User: How can an antibody grip a site where small alanines and greasy side chains lie among glutamines and charged residues? The target is a putative quinol monooxygenase from Uliginosibacterium, and the binder is an Fv.

Target sequence: MSIHVFASVTPKPEHLAAAEAILREAVTHSRKEPGCLRYDLFRTVQGEPGFQFFETYTDQAALAAHAQSAHFQTLKEQITPLLARPLAISITTAVDVAV

Starting Fv: VH: EVQLQESGPSLVKPSQTLSLTCSVTGDEISSIRWSWIRKFPGNKLEYMGYIRKDGRAYYHPSLKSRISITRDTSKNQHYLQLSSVTTEDTATYYCANLFLDYWGEGTLVTVSA VL: DIVLTQSPATLSVTPGDSVSLSCRASQSEGFFFHWYQQKSHESPRLLIKYLSLRSSGIPSRFSGSGSGTDFTLSINSVETEDFGMYFCQQDTWWPETFGGGTKLEIK

A model of the two together, with the target as the first chain:
Amino acid sequence: MSIHVFASVTPKPEHLAAAEAILREAVTHSRKEPGCLRYDLFRTVQGEPGFQFFETYTDQAALAAHAQSAHFQTLKEQITPLLARPLAISITTAVDVAV
Amino acid sequence: EVQLQESGPSLVKPSQTLSLTCSVTGDEISSIRWSWIRKFPGNKLEYMGYIRKDGRAYYHPSLKSRISITRDTSKNQHYLQLSSVTTEDTATYYCANLFLDYWGEGTLVTVSA
Amino acid sequence: DIVLTQSPATLSVTPGDSVSLSCRASQSEGFFFHWYQQKSHESPRLLIKYLSLRSSGIPSRFSGSGSGTDFTLSINSVETEDFGMYFCQQDTWWPETFGGGTKLEIK
Repeated sequence: MSIHVFASVTPKPEHLAAAEAILREAVTHSRKEPGCLRYDLFRTVQGEPGFQFFETYTDQAALAAHAQSAHFQTLKEQITPLLARPLAISITTAVDVAV
Repeated sequence: EVQLQESGPSLVKPSQTLSLTCSVTGDEISSIRWSWIRKFPGNKLEYMGYIRKDGRAYYHPSLKSRISITRDTSKNQHYLQLSSVTTEDTATYYCANLFLDYWGEGTLVTVSA
Repeated sequence: DIVLTQSPATLSVTPGDSVSLSCRASQSEGFFFHWYQQKSHESPRLLIKYLSLRSSGIPSRFSGSGSGTDFTLSINSVETEDFGMYFCQQDTWWPETFGGGTKLEIK
């Protein structure tokens, strides 16, 4: 059963550009994972500037493999000092998702 | 299979530096990171810090001024140094791999005059 | 630091009972949540990783669940080898932290 992840990344305003660069690199590596079916990065249009991810994994084990990967650990270490608040992560399964 | 073993003195005097070695054996000894954890009397666990494969180390903020974690990849060893110890540093010290699914046997270090 | 508060501190049970051990986080957690067992004179052992995945070799009587700030380790039909300490752990945020532990003991 596919796992869908929504994540919000809210950098401090002075770190928006640096954060974006780090997040773009993470997209490149994450998309190479066999169990990562989708890894999309979005920019917030209104409200507090920041970024959002929409990710899809084949199953919970694939999500665990992502979390344990070298590139995810590097992302976490690089992004954390730039954040205004902790990453907000929601892990879901589909109720009604268009193909 | 990965095996870890801590070694070093079991008694250290206050104000000295506690020095421990973690020896790693088995397959896939190159991990993303290797950790040091200690267990105080009363069963409290503290994640002290870790070292990455590339040599970068990350430390618990409360220990940052006193702790050093290093590695020697040719010996498959990781080292903990904790300076200026007090009796409150008495604990069982463990090394572990990145995801804490392989732990060493632990070594009790007593800090006493 | 994220504080994990485990309750109860001690849980006395008879083999065959089913039990739940509680861990409450000071901030909302989720996926990066793990459970460890430590028996007397042994090193800690990973039981449950990433909220609900049993580590290799862990019996099916152990299960993990939870969301938000409230997390539970369930043991269905406790066996005599299950007595010992249980710790929750988070790695959502640095520094990674552990709960204070729950001692599971024979009644």

Expert: It has to cover the nonpolar surface while giving polar groups partners to replace the water they lose. All structures and binding effects here are computed predictions, not measurements. H: and L: mark the binder's heavy and light chains, and unprefixed residues are the target's. Numbering is sequential along each chain.

User: Does L:Y50Q with L:S52R make a weaker or stronger partner for the target?

Expert: Much weaker, the prediction says. In CDR-L2, L:Tyr50 lies against helical Ala64, Ala67 and Gln68, while L:Ser52 hydrogen-bonds to Gln60. The variant cannot be placed reliably, so its contacts are unknown. The starting Fv remains the working design.

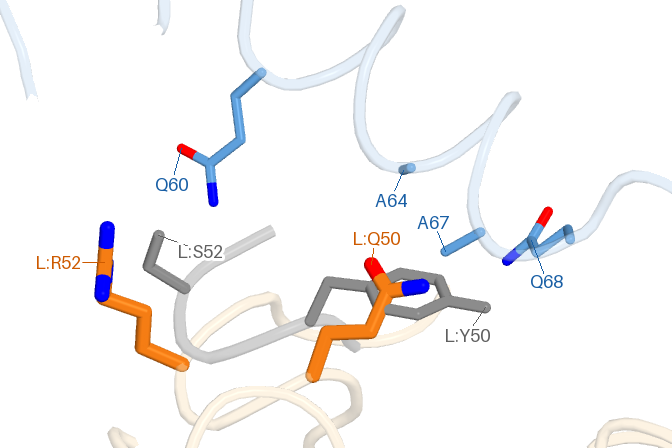
L:Y50Q and L:S52R with Gln60, Ala64, Ala67 and Gln68, showing old side chains in gray, new ones in orange and target residues in blue. The close-ups each come from a single predicted structure, whose polar contacts are dashed; the text counts only contacts that most of the models share.

User: Does combining H:R52H, L:Y50I and L:W93Y weaken binding?

Expert: Yes, predicted binding falls sharply. H:Arg52 normally hydrogen-bonds to Thr74 and forms a salt bridge with Glu77, L:Tyr50 covers the helix, and L:Trp93 meets Thr80, Leu83 and Pro86. No dependable arrangement emerges, and no single edit can be blamed.

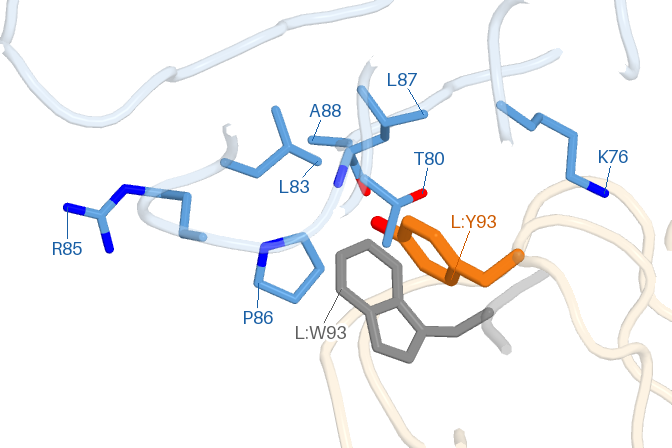
L:W93Y with target residues including Thr80, Leu83 and Pro86.

User: True or false: L:E29V with L:T92F would favor binding.

Expert: True, by a large predicted margin. L:Thr92 only grazes Lys76, whereas L:Phe92 makes a backbone hydrogen bond to it and rests against Leu87 and Ile89. Covering those greasy residues plausibly helps, although L:Phe32 loses Ala67. Position L:29 has no lasting contact either way but could contribute indirectly. Both edits enter the working design.

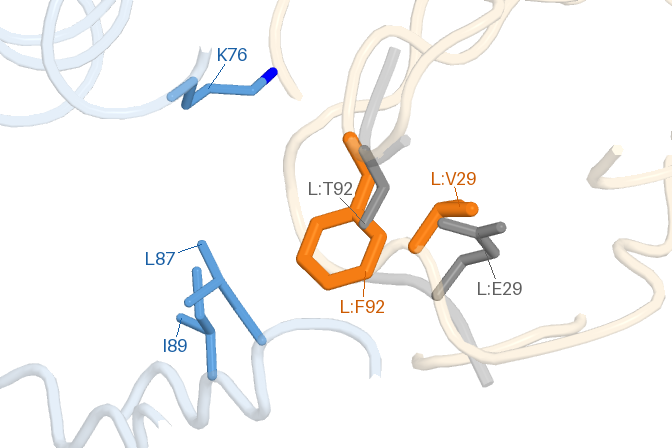
L:T92F and L:E29V with Lys76, Leu87 and Ile89.

User: Would you expect H:I32R with L:L53S to destabilise the complex?

Expert: Yes, severe destabilisation is expected. H:Ile32 touches Ser69 and Ala70, where arginine finds no regular partner, and L:Ser53 scarcely reaches Gln60, which leucine covered. Hydrogen bonds to Thr74, Lys76 and Glu77 also go, and a new salt bridge from H:Arg33 to Glu77 apparently cannot compensate.

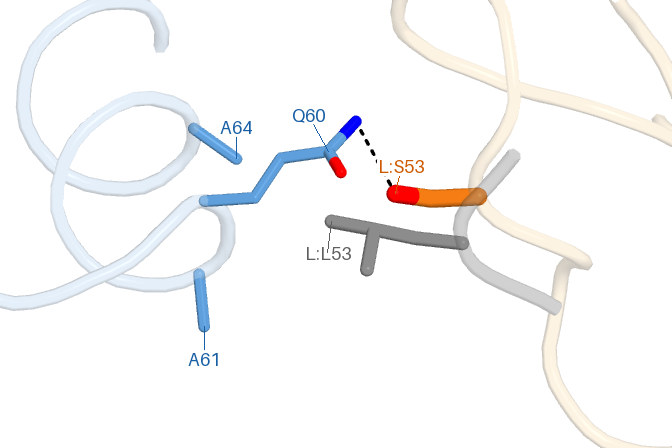
L:L53S with Gln60, Ala61 and Ala64.

User: Describe how the variant with H:F99L and L:F31Q binds compared with the working design.

Expert: It is predicted to bind far more weakly. H:Phe99 contacts Gln68 and Gln73, with a backbone hydrogen bond to Gln68; leucine merely brushes Gln68. L:Gln31 keeps Leu63 and Ile91 but loses phenylalanine's contact with Ala64 and Ala67. Both rings may supply useful coverage.

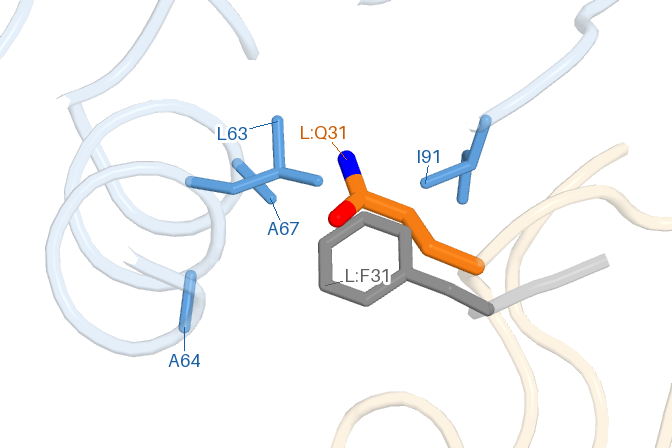
L:F31Q with Leu63, Ala64, Ala67 and Ile91.

User: Is the H:R33W variant a weaker or stronger partner?

Expert: Weaker, as modelled. H:Arg33 only skims Gln73, while tryptophan settles against Ala70. However, H:Ile32 loses Ala70, H:Phe99 loses Gln73 and H:Arg52 loses its packing against Glu77. Those losses may outweigh the gains, which include contacts from H:Tyr50 and H:Leu98 to Gln73.

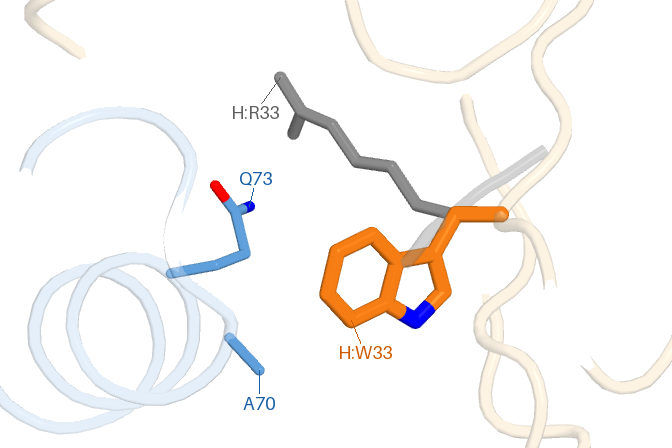
H:R33W with Ala70 and Gln73.

User: Does H:R52Y weaken binding?

Expert: Yes, computed binding drops steeply. Tyrosine still lies against Glu77 but lacks arginine's salt bridge to it and hydrogen bond to Thr74. H:Tyr58 also loses its bond to Glu77. A neutral ring seems a poor substitute for a positive hydrogen-bond donor here.

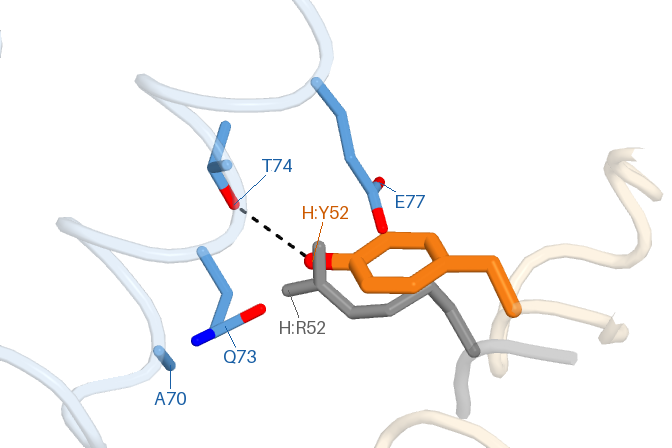
H:R52Y with Ala70, Gln73, Thr74 and Glu77.

User: True or false: L:F31Y would favor binding.

Expert: False; it is predicted to disfavor binding strongly. Tyrosine retains Leu63 and Ile91 but gives up Ala64 and Ala67. Its hydroxyl may be hard to accommodate on this nonpolar patch, shifting the ring.

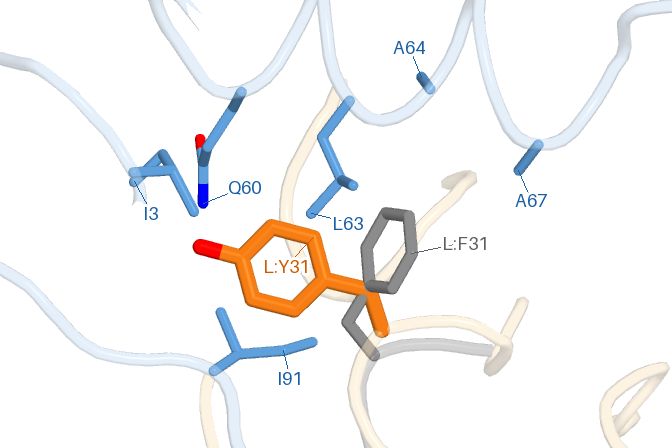
L:F31Y with target residues including Leu63, Ala64, Ala67 and Ile91.

User: Would you expect L:F31V to destabilise the complex?

Expert: Yes, the modelled complex is much less stable. Valine also keeps Leu63 and Ile91 and loses the alanines. Being hydrophobic is apparently insufficient: phenylalanine seems to span this patch as valine, tyrosine and glutamine do not.

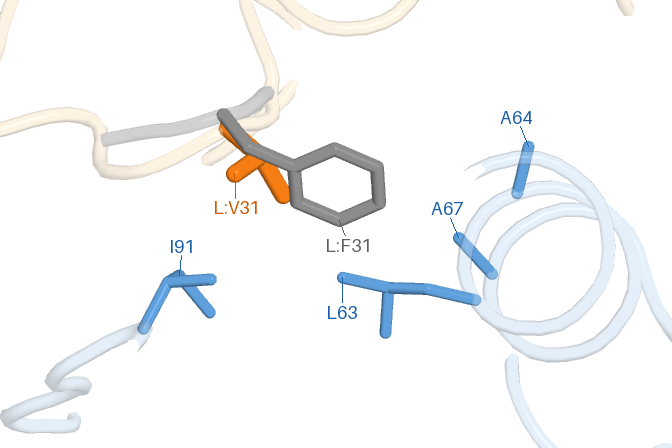
L:F31V with Leu63, Ala64, Ala67 and Ile91.

User: How does the L:L53Y variant bind compared with the working design?

Expert: More weakly, by prediction. Leucine leans on Gln60, and tyrosine reaches both Gln60 and Ala61, so the contacts do not explain the decline.

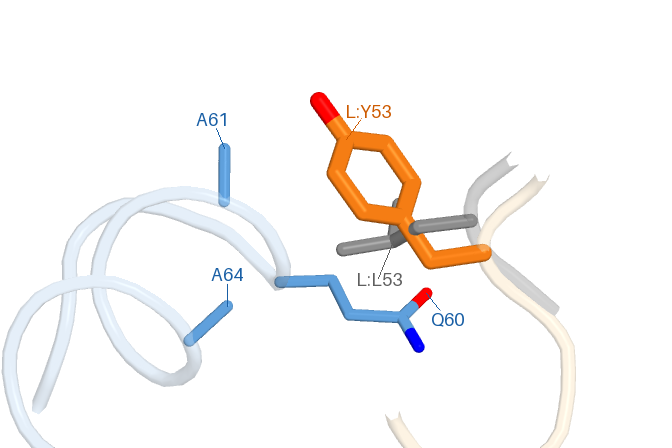
L:L53Y with Gln60, Ala61 and Ala64.

User: Do H:K53T, H:L98R and L:G30S together make a weaker or stronger partner?

Expert: Stronger, the prediction suggests. None of the old residues holds the target steadily, and neither does H:Thr53; H:Arg98 just brushes Gln73, and L:Ser30 grazes Ile89. H:Arg33 now bonds to Thr74 and pairs with Glu77, while H:Arg52 and H:Tyr58 lose their respective hydrogen bonds to them. This rearrangement may help, but no edit is isolated. All three join the working design.

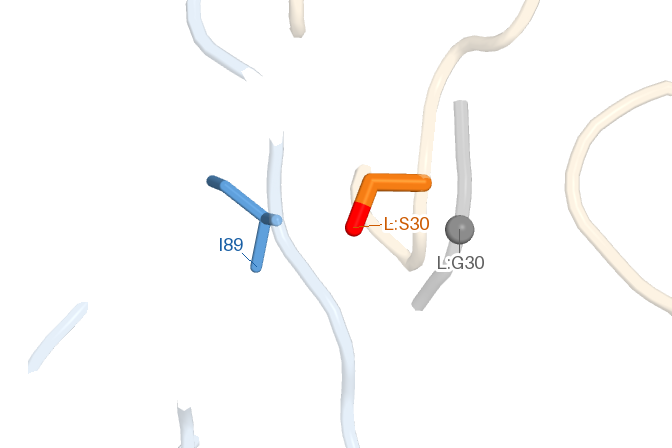
L:G30S with Ile89.

User: Does combining H:R52P, L:D91T and L:F92M weaken binding?

Expert: Yes, the predicted loss is large. Proline cannot make H:Arg52's salt bridge to Glu77. L:Met92 keeps Ile89 but loses Leu87 and the backbone bond to Lys76. L:Thr91 preserves aspartate's backbone bond to Lys76, making the other edits likelier causes.

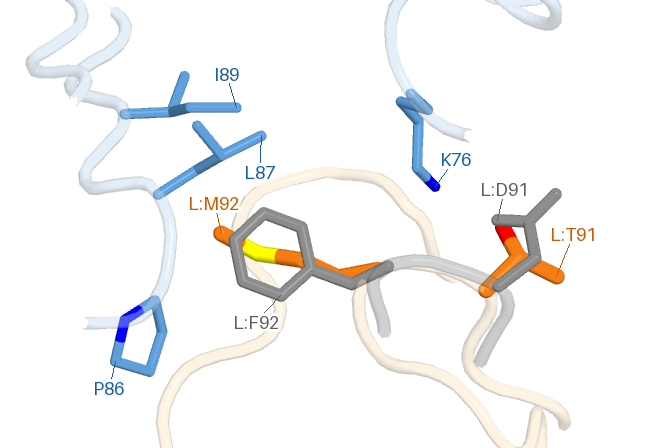
L:F92M and L:D91T with Lys76, Pro86, Leu87 and Ile89.

User: True or false: H:I32Y, H:F99Y and L:W93N together would favor binding.

Expert: False; they are expected to disfavor it. H:Tyr99 keeps Gln68 and Gln73 and adds a hydrogen bond to the Gln68 backbone. But H:Tyr32 loses a faint touch on Ala70, and L:Asn93 abandons Thr80, Leu83 and Pro86. Uncovering that surface may cost more than the bond returns.

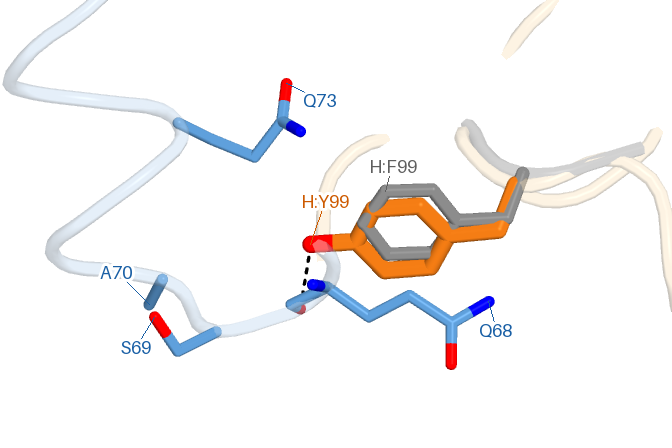
H:F99Y with Gln68, Ser69, Ala70 and Gln73.

User: Would you expect H:R33Y, H:Y58L and L:S52T to destabilise the complex?

Expert: No, predicted stability stays about the same. H:Tyr33 trades arginine's bonds to Thr74 and Glu77 for a light touch on Ala70, H:Leu58 largely withdraws from Glu77, and L:Thr52 preserves the bond to Gln60. New contacts from L:Phe31 to Ile89 and L:Tyr50 to Gln68 may offset the losses. These edits are not kept.

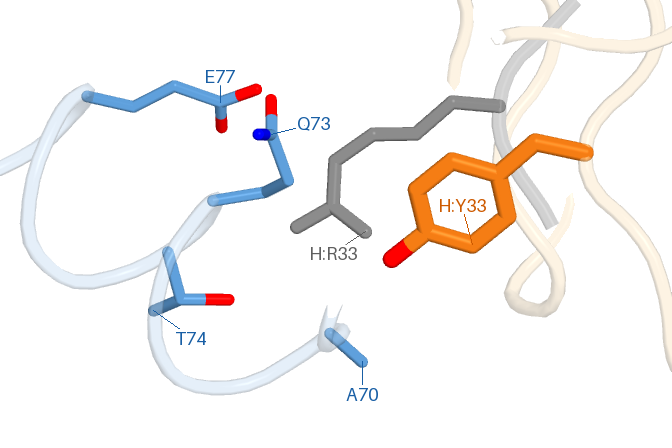
H:R33Y with Ala70, Gln73, Thr74 and Glu77.

User: Describe how H:R33W affects binding in the present working design.

Expert: The variant is predicted to bind more tightly. Tryptophan gives up arginine's bonds to Thr74 and Glu77 and lies across Ala70 and Gln73, while H:Arg52 and H:Tyr58 regain their hydrogen bonds. The same edit hurt before H:K53T, L:G30S and H:L98R arrived, so its value seems to depend on its surroundings. This time it is carried forward.

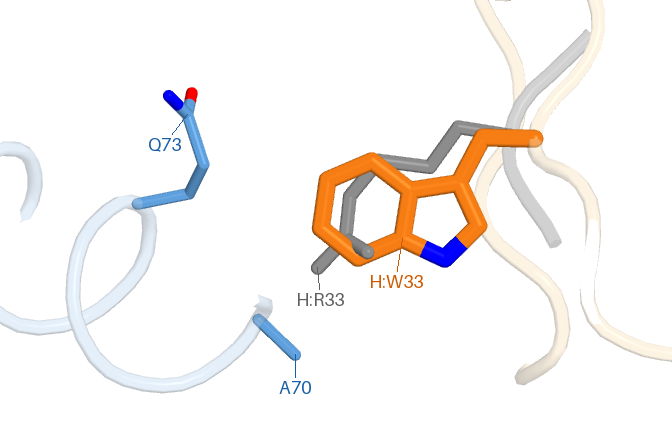
H:R33W with Ala70 and Gln73, the old binder laid onto the new pose.

User: Does L:F32P with L:Y50S make a weaker or stronger partner?

Expert: Far weaker, as computed. Proline loses L:Phe32's contact with Phe72. L:Ser50 makes a backbone hydrogen bond to Gln60 but leaves Ala64, Ala67 and Gln68, which tyrosine covered. Lost aromatic packing is a plausible cause, as is H:Arg98 now sitting near the similarly charged Lys76.

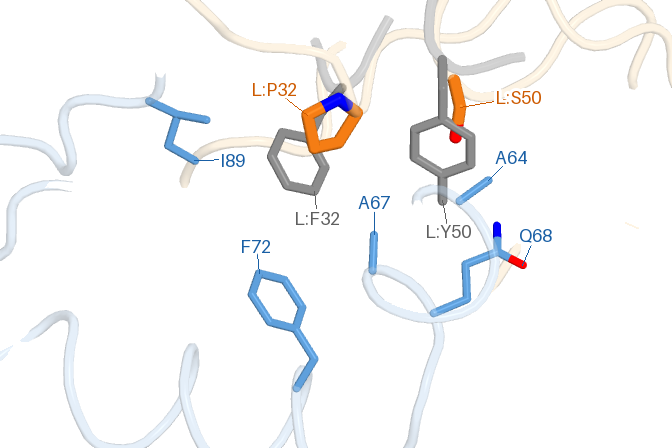
L:Y50S and L:F32P with Ala64, Ala67, Gln68, Phe72 and Ile89.

User: Does combining H:R98E, L:Y50Q and L:L53M weaken binding?

Expert: Yes, drastically in the prediction. Beforehand, H:Arg98 hydrogen-bonds to Gln73, L:Tyr50 covers the alanines and bonds to Gln68, and L:Leu53 meets Gln60 and Ala61. The variant's placement is too uncertain to show what replaces those contacts.

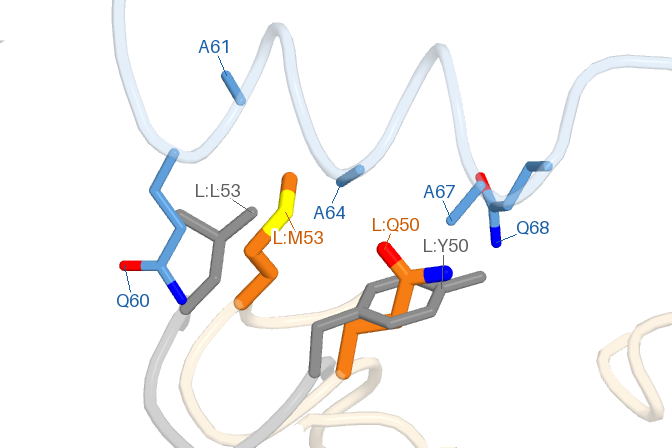
L:Y50Q and L:L53M with Gln60, Ala61, Ala64, Ala67 and Gln68.

User: True or false: H:W33D, L:W93E and L:W94N together would favor binding.

Expert: False; predicted binding is essentially unchanged. H:Asp33 loses Ala70 and Gln73, L:Glu93 exchanges Pro86 for a glancing contact with Lys76, and position L:94 has no steady partner either way. New hydrogen bonds from H:Tyr50 to Glu77 and H:Arg52 to the Ala70 backbone may compensate, along with L:Phe92 reaching Pro86. The working design stays as it is.

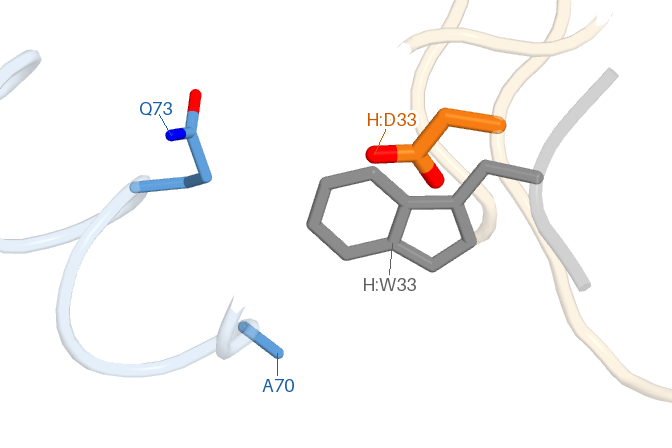
H:W33D with Ala70 and Gln73.

User: Which design is best overall, and what does this target want?

Expert: The best carries H:R33W, H:K53T, H:L98R, L:E29V, L:G30S and L:T92F. It is predicted to bind far better than the start, with a confidently modelled interface.

Its sequence: VH: EVQLQESGPSLVKPSQTLSLTCSVTGDEISSIWWSWIRKFPGNKLEYMGYIRTDGRAYYHPSLKSRISITRDTSKNQHYLQLSSVTTEDTATYYCANRFLDYWGEGTLVTVSA VL: DIVLTQSPATLSVTPGDSVSLSCRASQSVSFFFHWYQQKSHESPRLLIKYLSLRSSGIPSRFSGSGSGTDFTLSINSVETEDFGMYFCQQDFWWPETFGGGTKLEIK

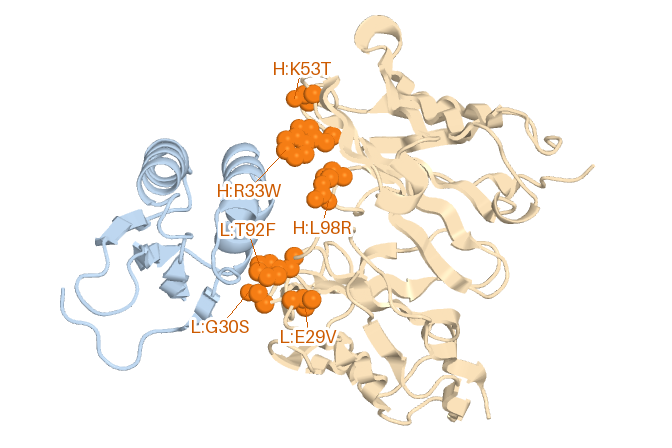
The whole final complex, with the target pale blue, the binder pale orange and side chains that differ from the start as orange spheres.

The predictions favor aromatic cover over the nonpolar surface and a positive partner for Glu77. Single edits most clearly support L:Phe31, spanning Leu63, Ala67 and Ile91, and H:Arg52, engaging Thr74 and Glu77. They also favor leucine over tyrosine at L:53, beside Gln60.

Combined edits suggest keeping L:Phe92 near Lys76, L:Phe32 against Phe72, H:Phe99 over Gln68 and Gln73, and L:Tyr50 on the helix. Every step replacing L:Tyr50 fares far worse, though none changes it alone. H:Trp33 helps only in the later setting, and it and L:Trp93 can be replaced in one combination without evident cost.

The predictions argue against shrinking L:Phe31 or adding a hydroxyl to it, removing the charge at H:52, and assuming that a larger side chain with extra contacts will bind better.